Client: What chemical problem does this site on dihydrofolate reductase from Actinomycetes pose for a nanobody?

Consultant: It mixes greasy side chains and prolines with charged groups, mostly on loops. A binder has to cover the nonpolar surface without stranding charges away from water. All the structures and binding effects here come from prediction, and none from laboratory measurement.

Client: These are the sequences, numbered sequentially along each chain rather than by an antibody scheme.

Target: MPTHVRLVWAQGNDVAGKGAAIGRDNTIPWRVPEDLARFKELTLGHPVIMGRKTWDSLPPRFRPLPGRTNIVVTRNPDWSAEGALVARSVDAALALADDDSVSVIGGGEIYRAAMEHATELCVTEIDVDVEEADAFAPGIGPEWTVAEAGEWQTSTTGIRYRFVDHTR

Starting nanobody: QVQLQESGGGLVQPGGSLRLSCAASGSTSGIGVMGWYRQPPGKQREWVATITRSLKANYADSVKGRFAISRDNAKNTVYLQMNDLKPEDTAVYYCNAFFLLADSWGQGTQVTVSS

Co-folded model of the target and the binder:
């Protein structure tokens, strides 16, 4: 069983006020290369856990994500994919992870299911207003402590962002 | 796999115009943001413009008011209309398509602005 369970996501501002936006139309409505670099830094060399919709959103060349054991959570007993381990739940996915550290990379349902196991939340705050967001980050309850909050920076794409890490 | 095919580069005089096109083909369903980047001679690649699936465009300060990005979602094609071209716009222009946690890049098209 991993002793370090890290949820990794980037979030924008939901204009409708429903929460923190993590997607629209099964896509990411911003490009912040610095966040992609951060994601690789945090996850490379350790297992990643994702839902089937998240797996399907990766381009085929990056299914699986290289340098990482890919574990896909789905309730479909007949689902399989080359390069993925399959689990029926987040608990089962954690049991399949053969590493002390594991990263949960989405989507929203998987983040919420993994929250009870999470030891770190590695959040990128993206200062972009997202209209018609259809995927949202889990709520961050008061039991979480901000371990580090980076300064707001400007991406090479002109978008403001910062990294905020939470622990418990 | 996703392939990005660029076209429309060439030689143009200062004050002229060019229109770049980039069509994405293959497994395109996950494409979010598309955009244009350029690498001037002897310099690093720099951002020019991006456009979301909802058609929200953003531009580098150096091109605002002169360049216009547009997108046809049905064709998975992004365009860059470049007006009032200047010698400093000389570069290889690259198309980018951004997926969840991944990029695809075109091979680049040369734009040369010279009198």
């Amino acid at each position: 069983m991993p002793t370090h369970v890290r949820l990794v996501w980037a979030q924008g501002n939901d204009v409708a006020g429903k929460g923190a936006a993590i997607g629209r139309d099964n896509t990411i409505p911003w490009r912040v290369p610095e966040d992609l670099a951060r994601f690789k830094e945090l996850t490379l060399g350790h297992p990643v856990i994702m839902g089937r919709k998240t797996w399907d959103s990766l381009p085929p060349r990056f299914r699986p994500l290289p340098g990482r054991t890919n574990i896909v959570v789905t309730r479909n007993p007949d689902w399989s994919a080359e390069g993925a381990l399959v689990a029926r739940s987040v608990d089962a996915a954690l049991a399949l992870a053969d590493d002390d550290s594991v990263s949960v990379i989405g989507g929203g349902e998987i983040y919420r299911a993994a929250m009870e196991h999470a030891t770190e939340l590695c959040v990128t705050e993206i200062d972009v207003d997202v209209e018609e967001a259809d995927a949202f980050a889990p709520g961050i309850g008061p039991e979480w402590t901000v371990a580090e909050a980076g300064e707001w920076q400007t991406s090479t794409t002109g978008i403001r962002y910062r990294f905020v890490d939470h622990t418990r | 796999q996703v392939q990005l095919q660029e076209s429309g580069g060439g030689l143009v005089q200062p004050g002229g115009s060019l229109r770049l096109s980039c069509a994405a083909s293959g497994s395109t369903s996950g494409i979010g943001v598309m955009g244009w980047y350029r690498q001037p001679p002897g310099k690093q690649r720099e951002w020019v413009a991006t456009i979301t699936r909802s058609l929200k465009a953003n531009y580098a300060d150096s091109v605002k008011g002169r360049f216009a990005i547009s997108r046809d979602n049905a064709k998975n094609t992004v365009y860059l209309q470049m007006n009032d071209l200047k010698p400093e716009d000389t570069a290889v222009y690259y198309c980018n398509a951004f997926f969840l946690l991944a990029d695809s890049w075109g091979q680049g098209t040369q734009v040369t602005v010279s009198s």

Each round mutates the incumbent, the best design so far. What does Asn96Gln do?

Consultant: The binder's Asn96, in CDR3, hydrogen-bonds to the target's Arg31 and packs against it. The mutation is expected to reduce affinity, so the starting design stays. No reliable binding pose emerges. Glutamine keeps the amide, but its extra carbon may carry that group past its partner.

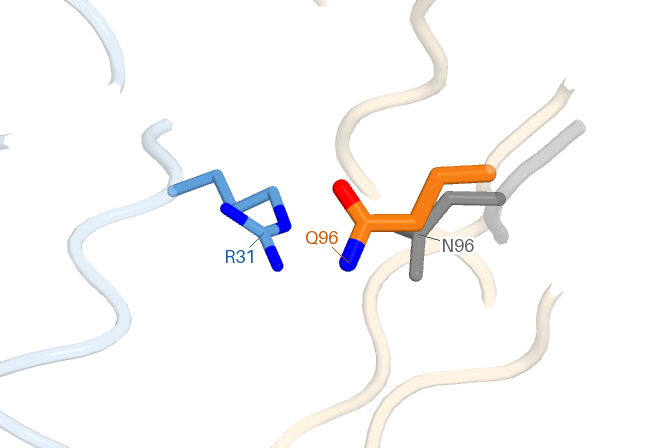
Asn96Gln beside target Arg31, with the old side chain in gray, the new one in orange and target residues in blue. Dashes in these pictures mark polar contacts in a single prediction; a bond that most other predictions lack is treated as absent in the text.

Client: And Asn96Tyr?

Consultant: This replaces the same contact with target Arg31, and lower affinity is expected. The binder cannot be placed with confidence. Aromatic rings can stack on arginine, but this position may lack the room.

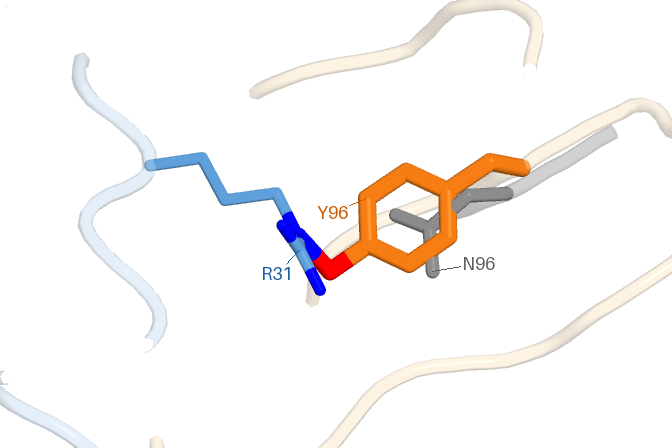
Asn96Tyr beside target Arg31.

Client: What about Ala102Gly?

Consultant: Ala102, in the binder's CDR3, rests against the target's Pro59 and Phe62. Glycine is expected to reduce affinity, and the pose becomes uncertain. Removing the methyl group probably costs nonpolar contact and loosens the loop.

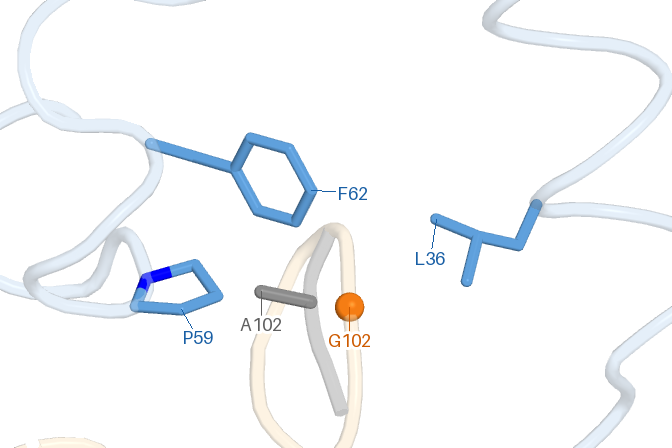
Ala102Gly with target Leu36, Pro59 and Phe62.

Client: How does Asn96Trp + Phe99Met fare?

Consultant: In CDR3, Asn96 holds the target's Arg31, while Phe99 lies against the target's Pro59. Together the mutations are expected to reduce affinity. There is no dependable pose, and neither can be blamed alone, although tryptophan fits the suspicion that position 96 is cramped.

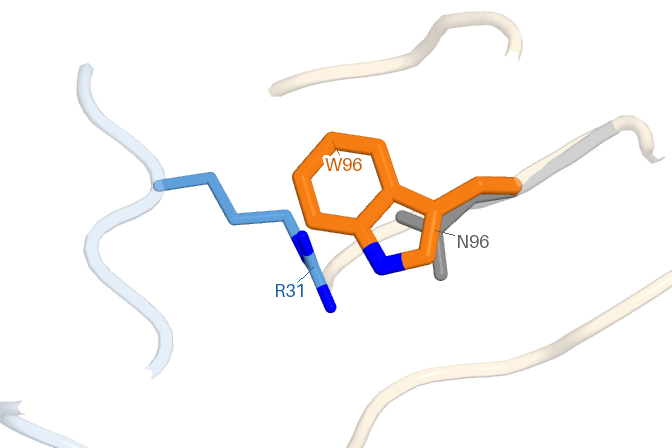
Asn96Trp near target Arg31, with the variant laid onto the earlier design's pose.

Client: And Phe98Lys + Phe99Val?

Consultant: The binder's Phe98 sits against target Ile28, Trp30 and Arg31, and its neighbor Phe99 against target Pro59. The expected result is reduced affinity, with no convincing placement. Losing both rings and bringing a positive charge toward that arginine could each hurt, but this round cannot separate them.

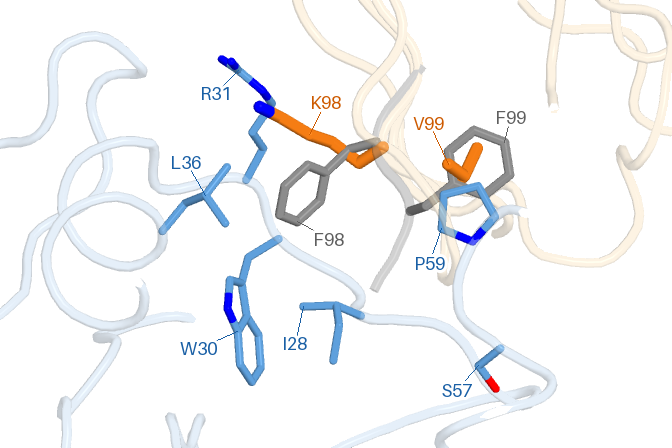
Phe98Lys + Phe99Val laid onto the earlier design's pose, with target Ile28, Trp30, Arg31, Leu36, Ser57 and Pro59.

Client: What happens with Gly32Thr?

Consultant: Gly32, in the binder's CDR1, only grazes target Thr27 and Ile28. Threonine is expected to reduce affinity and leaves the pose unresolved. Such faint contacts explain little, though the loop may need a backbone shape that glycine adopts more easily.

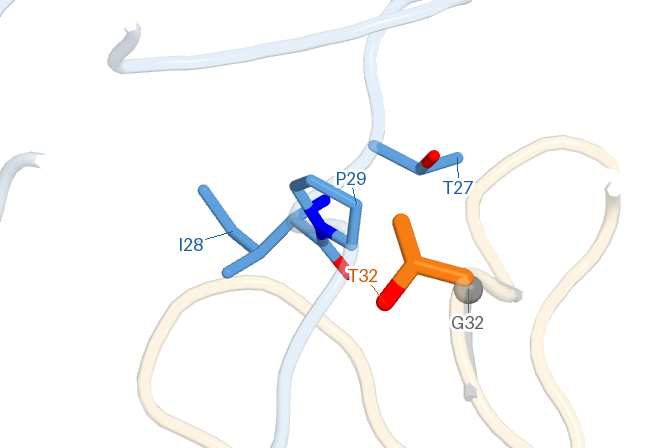
Gly32Thr laid onto the earlier design's pose, near target Thr27, Ile28 and Pro29.

Client: What about Phe99Ile?

Consultant: It replaces the CDR3 ring on target Pro59. Affinity is expected to stay about the same, and the starting design remains the incumbent. Isoleucine still meets the proline, apparently an adequate substitute in this setting, although the binder's Ser54 loses its hydrogen bond to target Arg24.

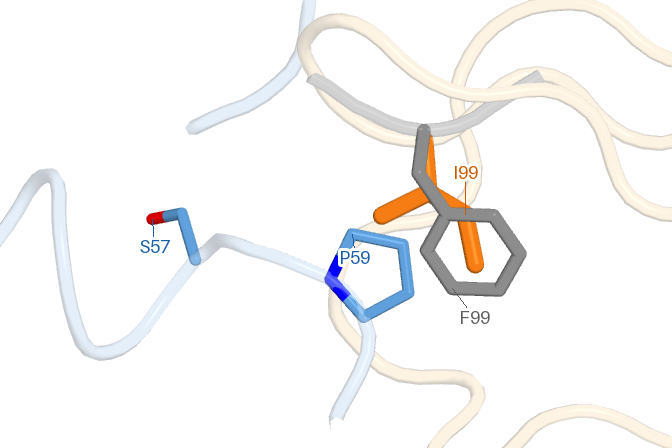
Phe99Ile with target Ser57 and Pro59.

Client: And Leu101Thr?

Consultant: The binder's Leu101, in CDR3, nestles against target Phe39 and Leu58. A drop in affinity is expected, and no trustworthy pose is found. Threonine is shorter and carries a hydroxyl, probably a poor match for this greasy pocket.

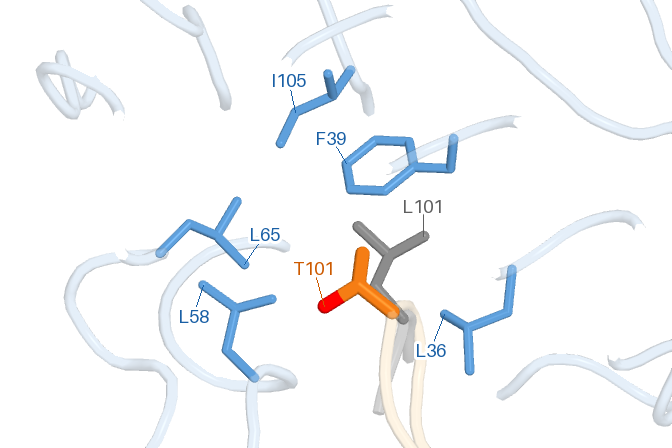
Leu101Thr with target Leu36, Phe39, Leu58, Leu65 and Ile105.

Client: What does Thr52Leu do?

Consultant: Thr52, in the binder's CDR2, just brushes target Pro29. Leucine is expected to reduce affinity, and the binding mode is unclear. The old contact does not explain this; perhaps the spot prefers a small polar side chain.

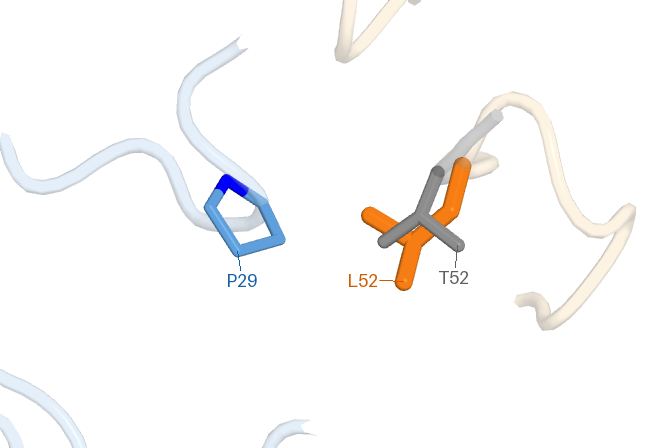
Thr52Leu near target Pro29.

Client: And Ser54Leu?

Consultant: The binder's Ser54, also in CDR2, hydrogen-bonds to target Arg24. This mutation is expected to enhance affinity, and it becomes the incumbent. Leucine packs against target Arg24 and Glu131, while the binder's framework Tyr37 gains packing on target Arg31. Charged residues have nonpolar stems, and covering those may be worth more than an exposed hydrogen bond that competes with water.

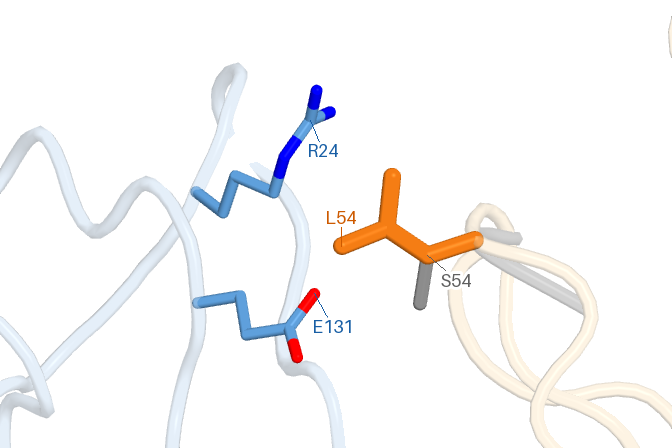
Ser54Leu with target Arg24 and Glu131.

Client: With Leu54 in place, what does Asn96Tyr do?

Consultant: The binder's Asn96 still bonds to and packs against target Arg31. Here tyrosine is expected to reduce affinity sharply, again without a credible pose. Every replacement tried is larger than asparagine, which suggests that a compact polar group fits best.

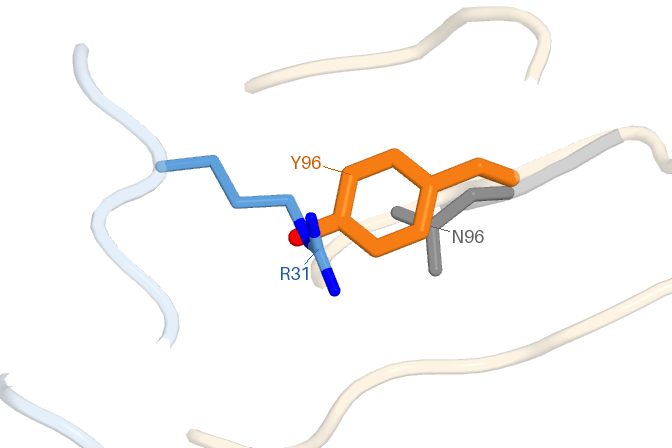
Asn96Tyr near target Arg31, with the variant laid onto the earlier design's pose.

Client: What about Leu101Met?

Consultant: It changes the CDR3 leucine lying against target Phe39 and Leu58. A large reduction in affinity is expected, and the pose is in doubt. Methionine is nonpolar too, so greasiness alone seems insufficient. Its slender, flexible chain may fill the pocket poorly.

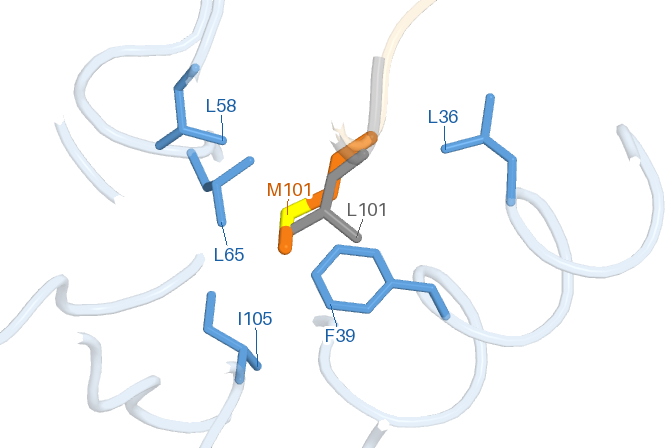
Leu101Met with target Leu36, Phe39, Leu58, Leu65 and Ile105.

Client: And Leu100Ile?

Consultant: In the incumbent, CDR3's Leu100 touches the target's Ile28, Thr54 and Ser57. Isoleucine is expected to enhance affinity greatly, so it joins Leu54 in the new incumbent. It keeps target Ile28 and Ser57 and trades Thr54 for Leu58. That partner is more nonpolar, and branching nearer the backbone may steady the loop, but the contacts hardly account for so large an effect.

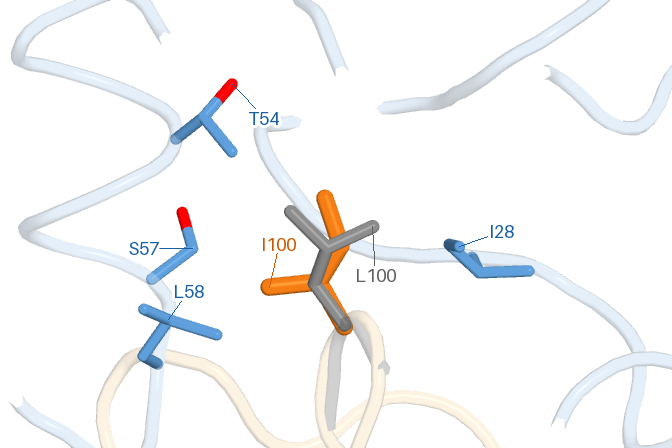
Leu100Ile with target Ile28, Thr54, Ser57 and Leu58.

Client: How does Leu54Tyr fare?

Consultant: The binder's Leu54 lies against target Arg24 and Glu131. Tyrosine is expected to reduce affinity, so leucine stays. The new residue packs on target Arg24 and hydrogen-bonds to both it and Asp25, but the Glu131 contact goes. The binder's Arg53 also loses a salt bridge to target Asp25, while escaping the like charge of Arg24. The new hydrogen bonds apparently do not repay the losses.

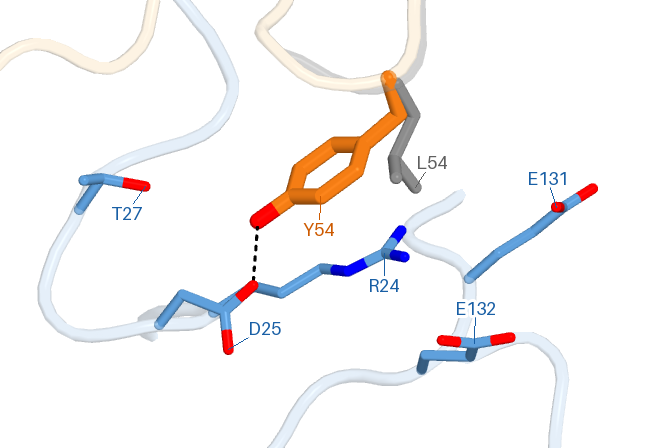
Leu54Tyr with target Arg24, Asp25, Thr27, Glu131 and Glu132.

Client: What does Phe99Ile do in this incumbent?

Consultant: The binder's Phe99 still rests on target Pro59. This time the swap is expected to reduce affinity substantially. Isoleucine keeps the proline contact, the binder's Leu101 gains target Leu65, and its Arg53 is no longer close to target Arg24, but its Leu54 loses target Glu131. These shifts do not clearly explain the size of the drop. A mutation that looks neutral in one design need not be so in another.

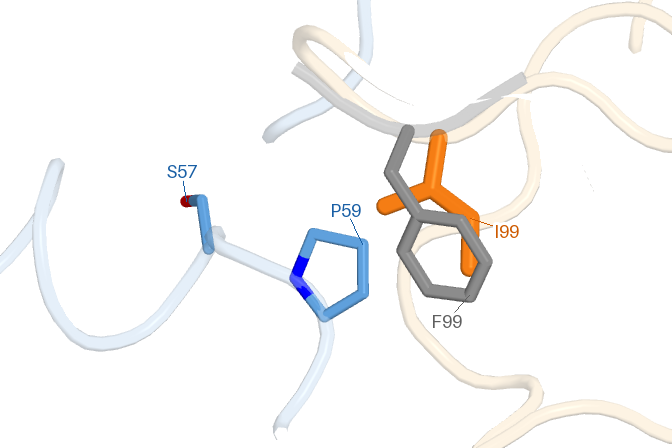
Phe99Ile with target Ser57 and Pro59.

Client: And Gly30Ala + Ile31Glu?

Consultant: Both sit in the binder's CDR1, where Gly30 skims target Thr27 and Ser57, and Ile31 skims Thr27. Much lower affinity is expected for the pair, with no settled pose. A disturbed loop shape or an awkwardly placed charge is possible, but neither mutation is isolated.

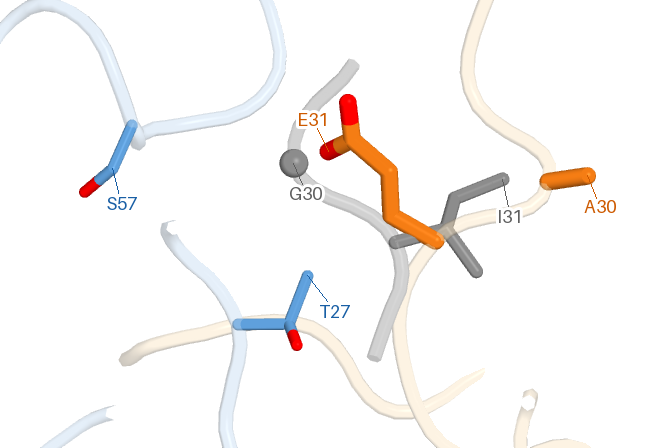
Gly30Ala + Ile31Glu laid onto the earlier design's pose, near target Thr27 and Ser57.

Client: What about Thr52Asp + Leu101Phe?

Consultant: The binder's Thr52 makes only glancing contact with target Pro29, and its Leu101 sits against target Phe39 and Leu58. The pair is expected to enhance affinity greatly, and both are carried forward. Asp52 forms a salt bridge with target Arg24, and the binder's Arg53 no longer lies near that like charge. Phe101 keeps the old contacts and also reaches target Leu65 and Ile105. A broad, rigid ring may fill the pocket as threonine and methionine cannot, but the credit cannot be divided between the two mutations.

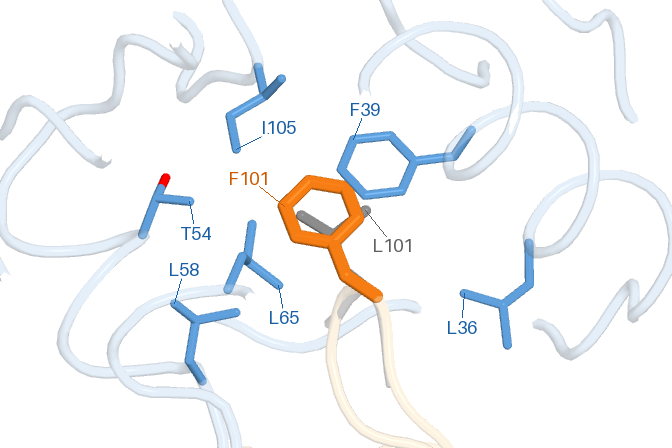
Leu101Phe with target Leu36, Phe39, Thr54, Leu58, Leu65 and Ile105.

Client: Which design is best overall?

Consultant: The one carrying Thr52Asp + Ser54Leu + Leu100Ile + Leu101Phe. It has a confidently modelled interface and is expected to have much higher affinity than the starting nanobody.

Its sequence is: QVQLQESGGGLVQPGGSLRLSCAASGSTSGIGVMGWYRQPPGKQREWVATIDRLLKANYADSVKGRFAISRDNAKNTVYLQMNDLKPEDTAVYYCNAFFIFADSWGQGTQVTVSS

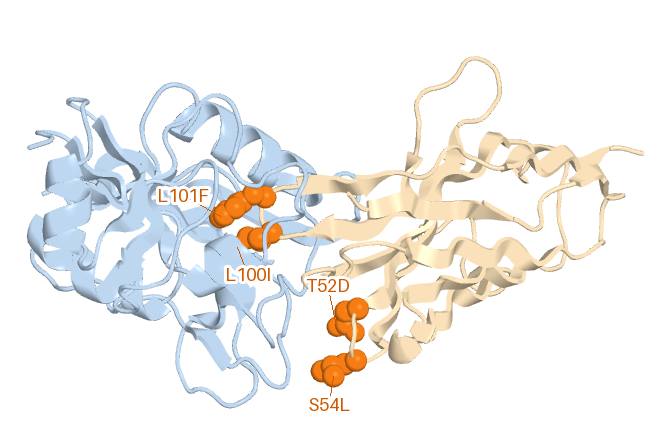
The whole final complex, with the target in pale blue, the binder in pale orange and the side chains that differ from the start as orange spheres.

Client: So what does this target want from a binder?

Consultant: The predictions favor a well-shaped nonpolar CDR3. In the best design, the binder's Phe98 covers target Ile28, Trp30 and Arg31, and its Phe99 and Ala102 sit against target Pro59. Its Ile100 meets target Ile28 and Leu58, and its Phe101 occupies the pocket of target Phe39, Leu58, Leu65 and Ile105.

They also favor fitted partners for the charges. Target Arg31 takes hydrogen bonds from the binder's Asn96 and Tyr37 and a salt bridge from its Asp103. In CDR2, Asp52 pairs with target Arg24, Arg53 pairs with target Asp25, and Leu54 lies along target Arg24, Glu131 and Glu132. The binder's Ser27, Val33 and Trp47 add packing, though no round probes them.

On the binder, the predictions argue against enlarging Asn96, replacing Gly32 with threonine, trimming Ala102, or giving up the Phe99 ring in the improved design. They also disfavor leucine at 52, tyrosine in place of Leu54, and threonine or methionine at 101.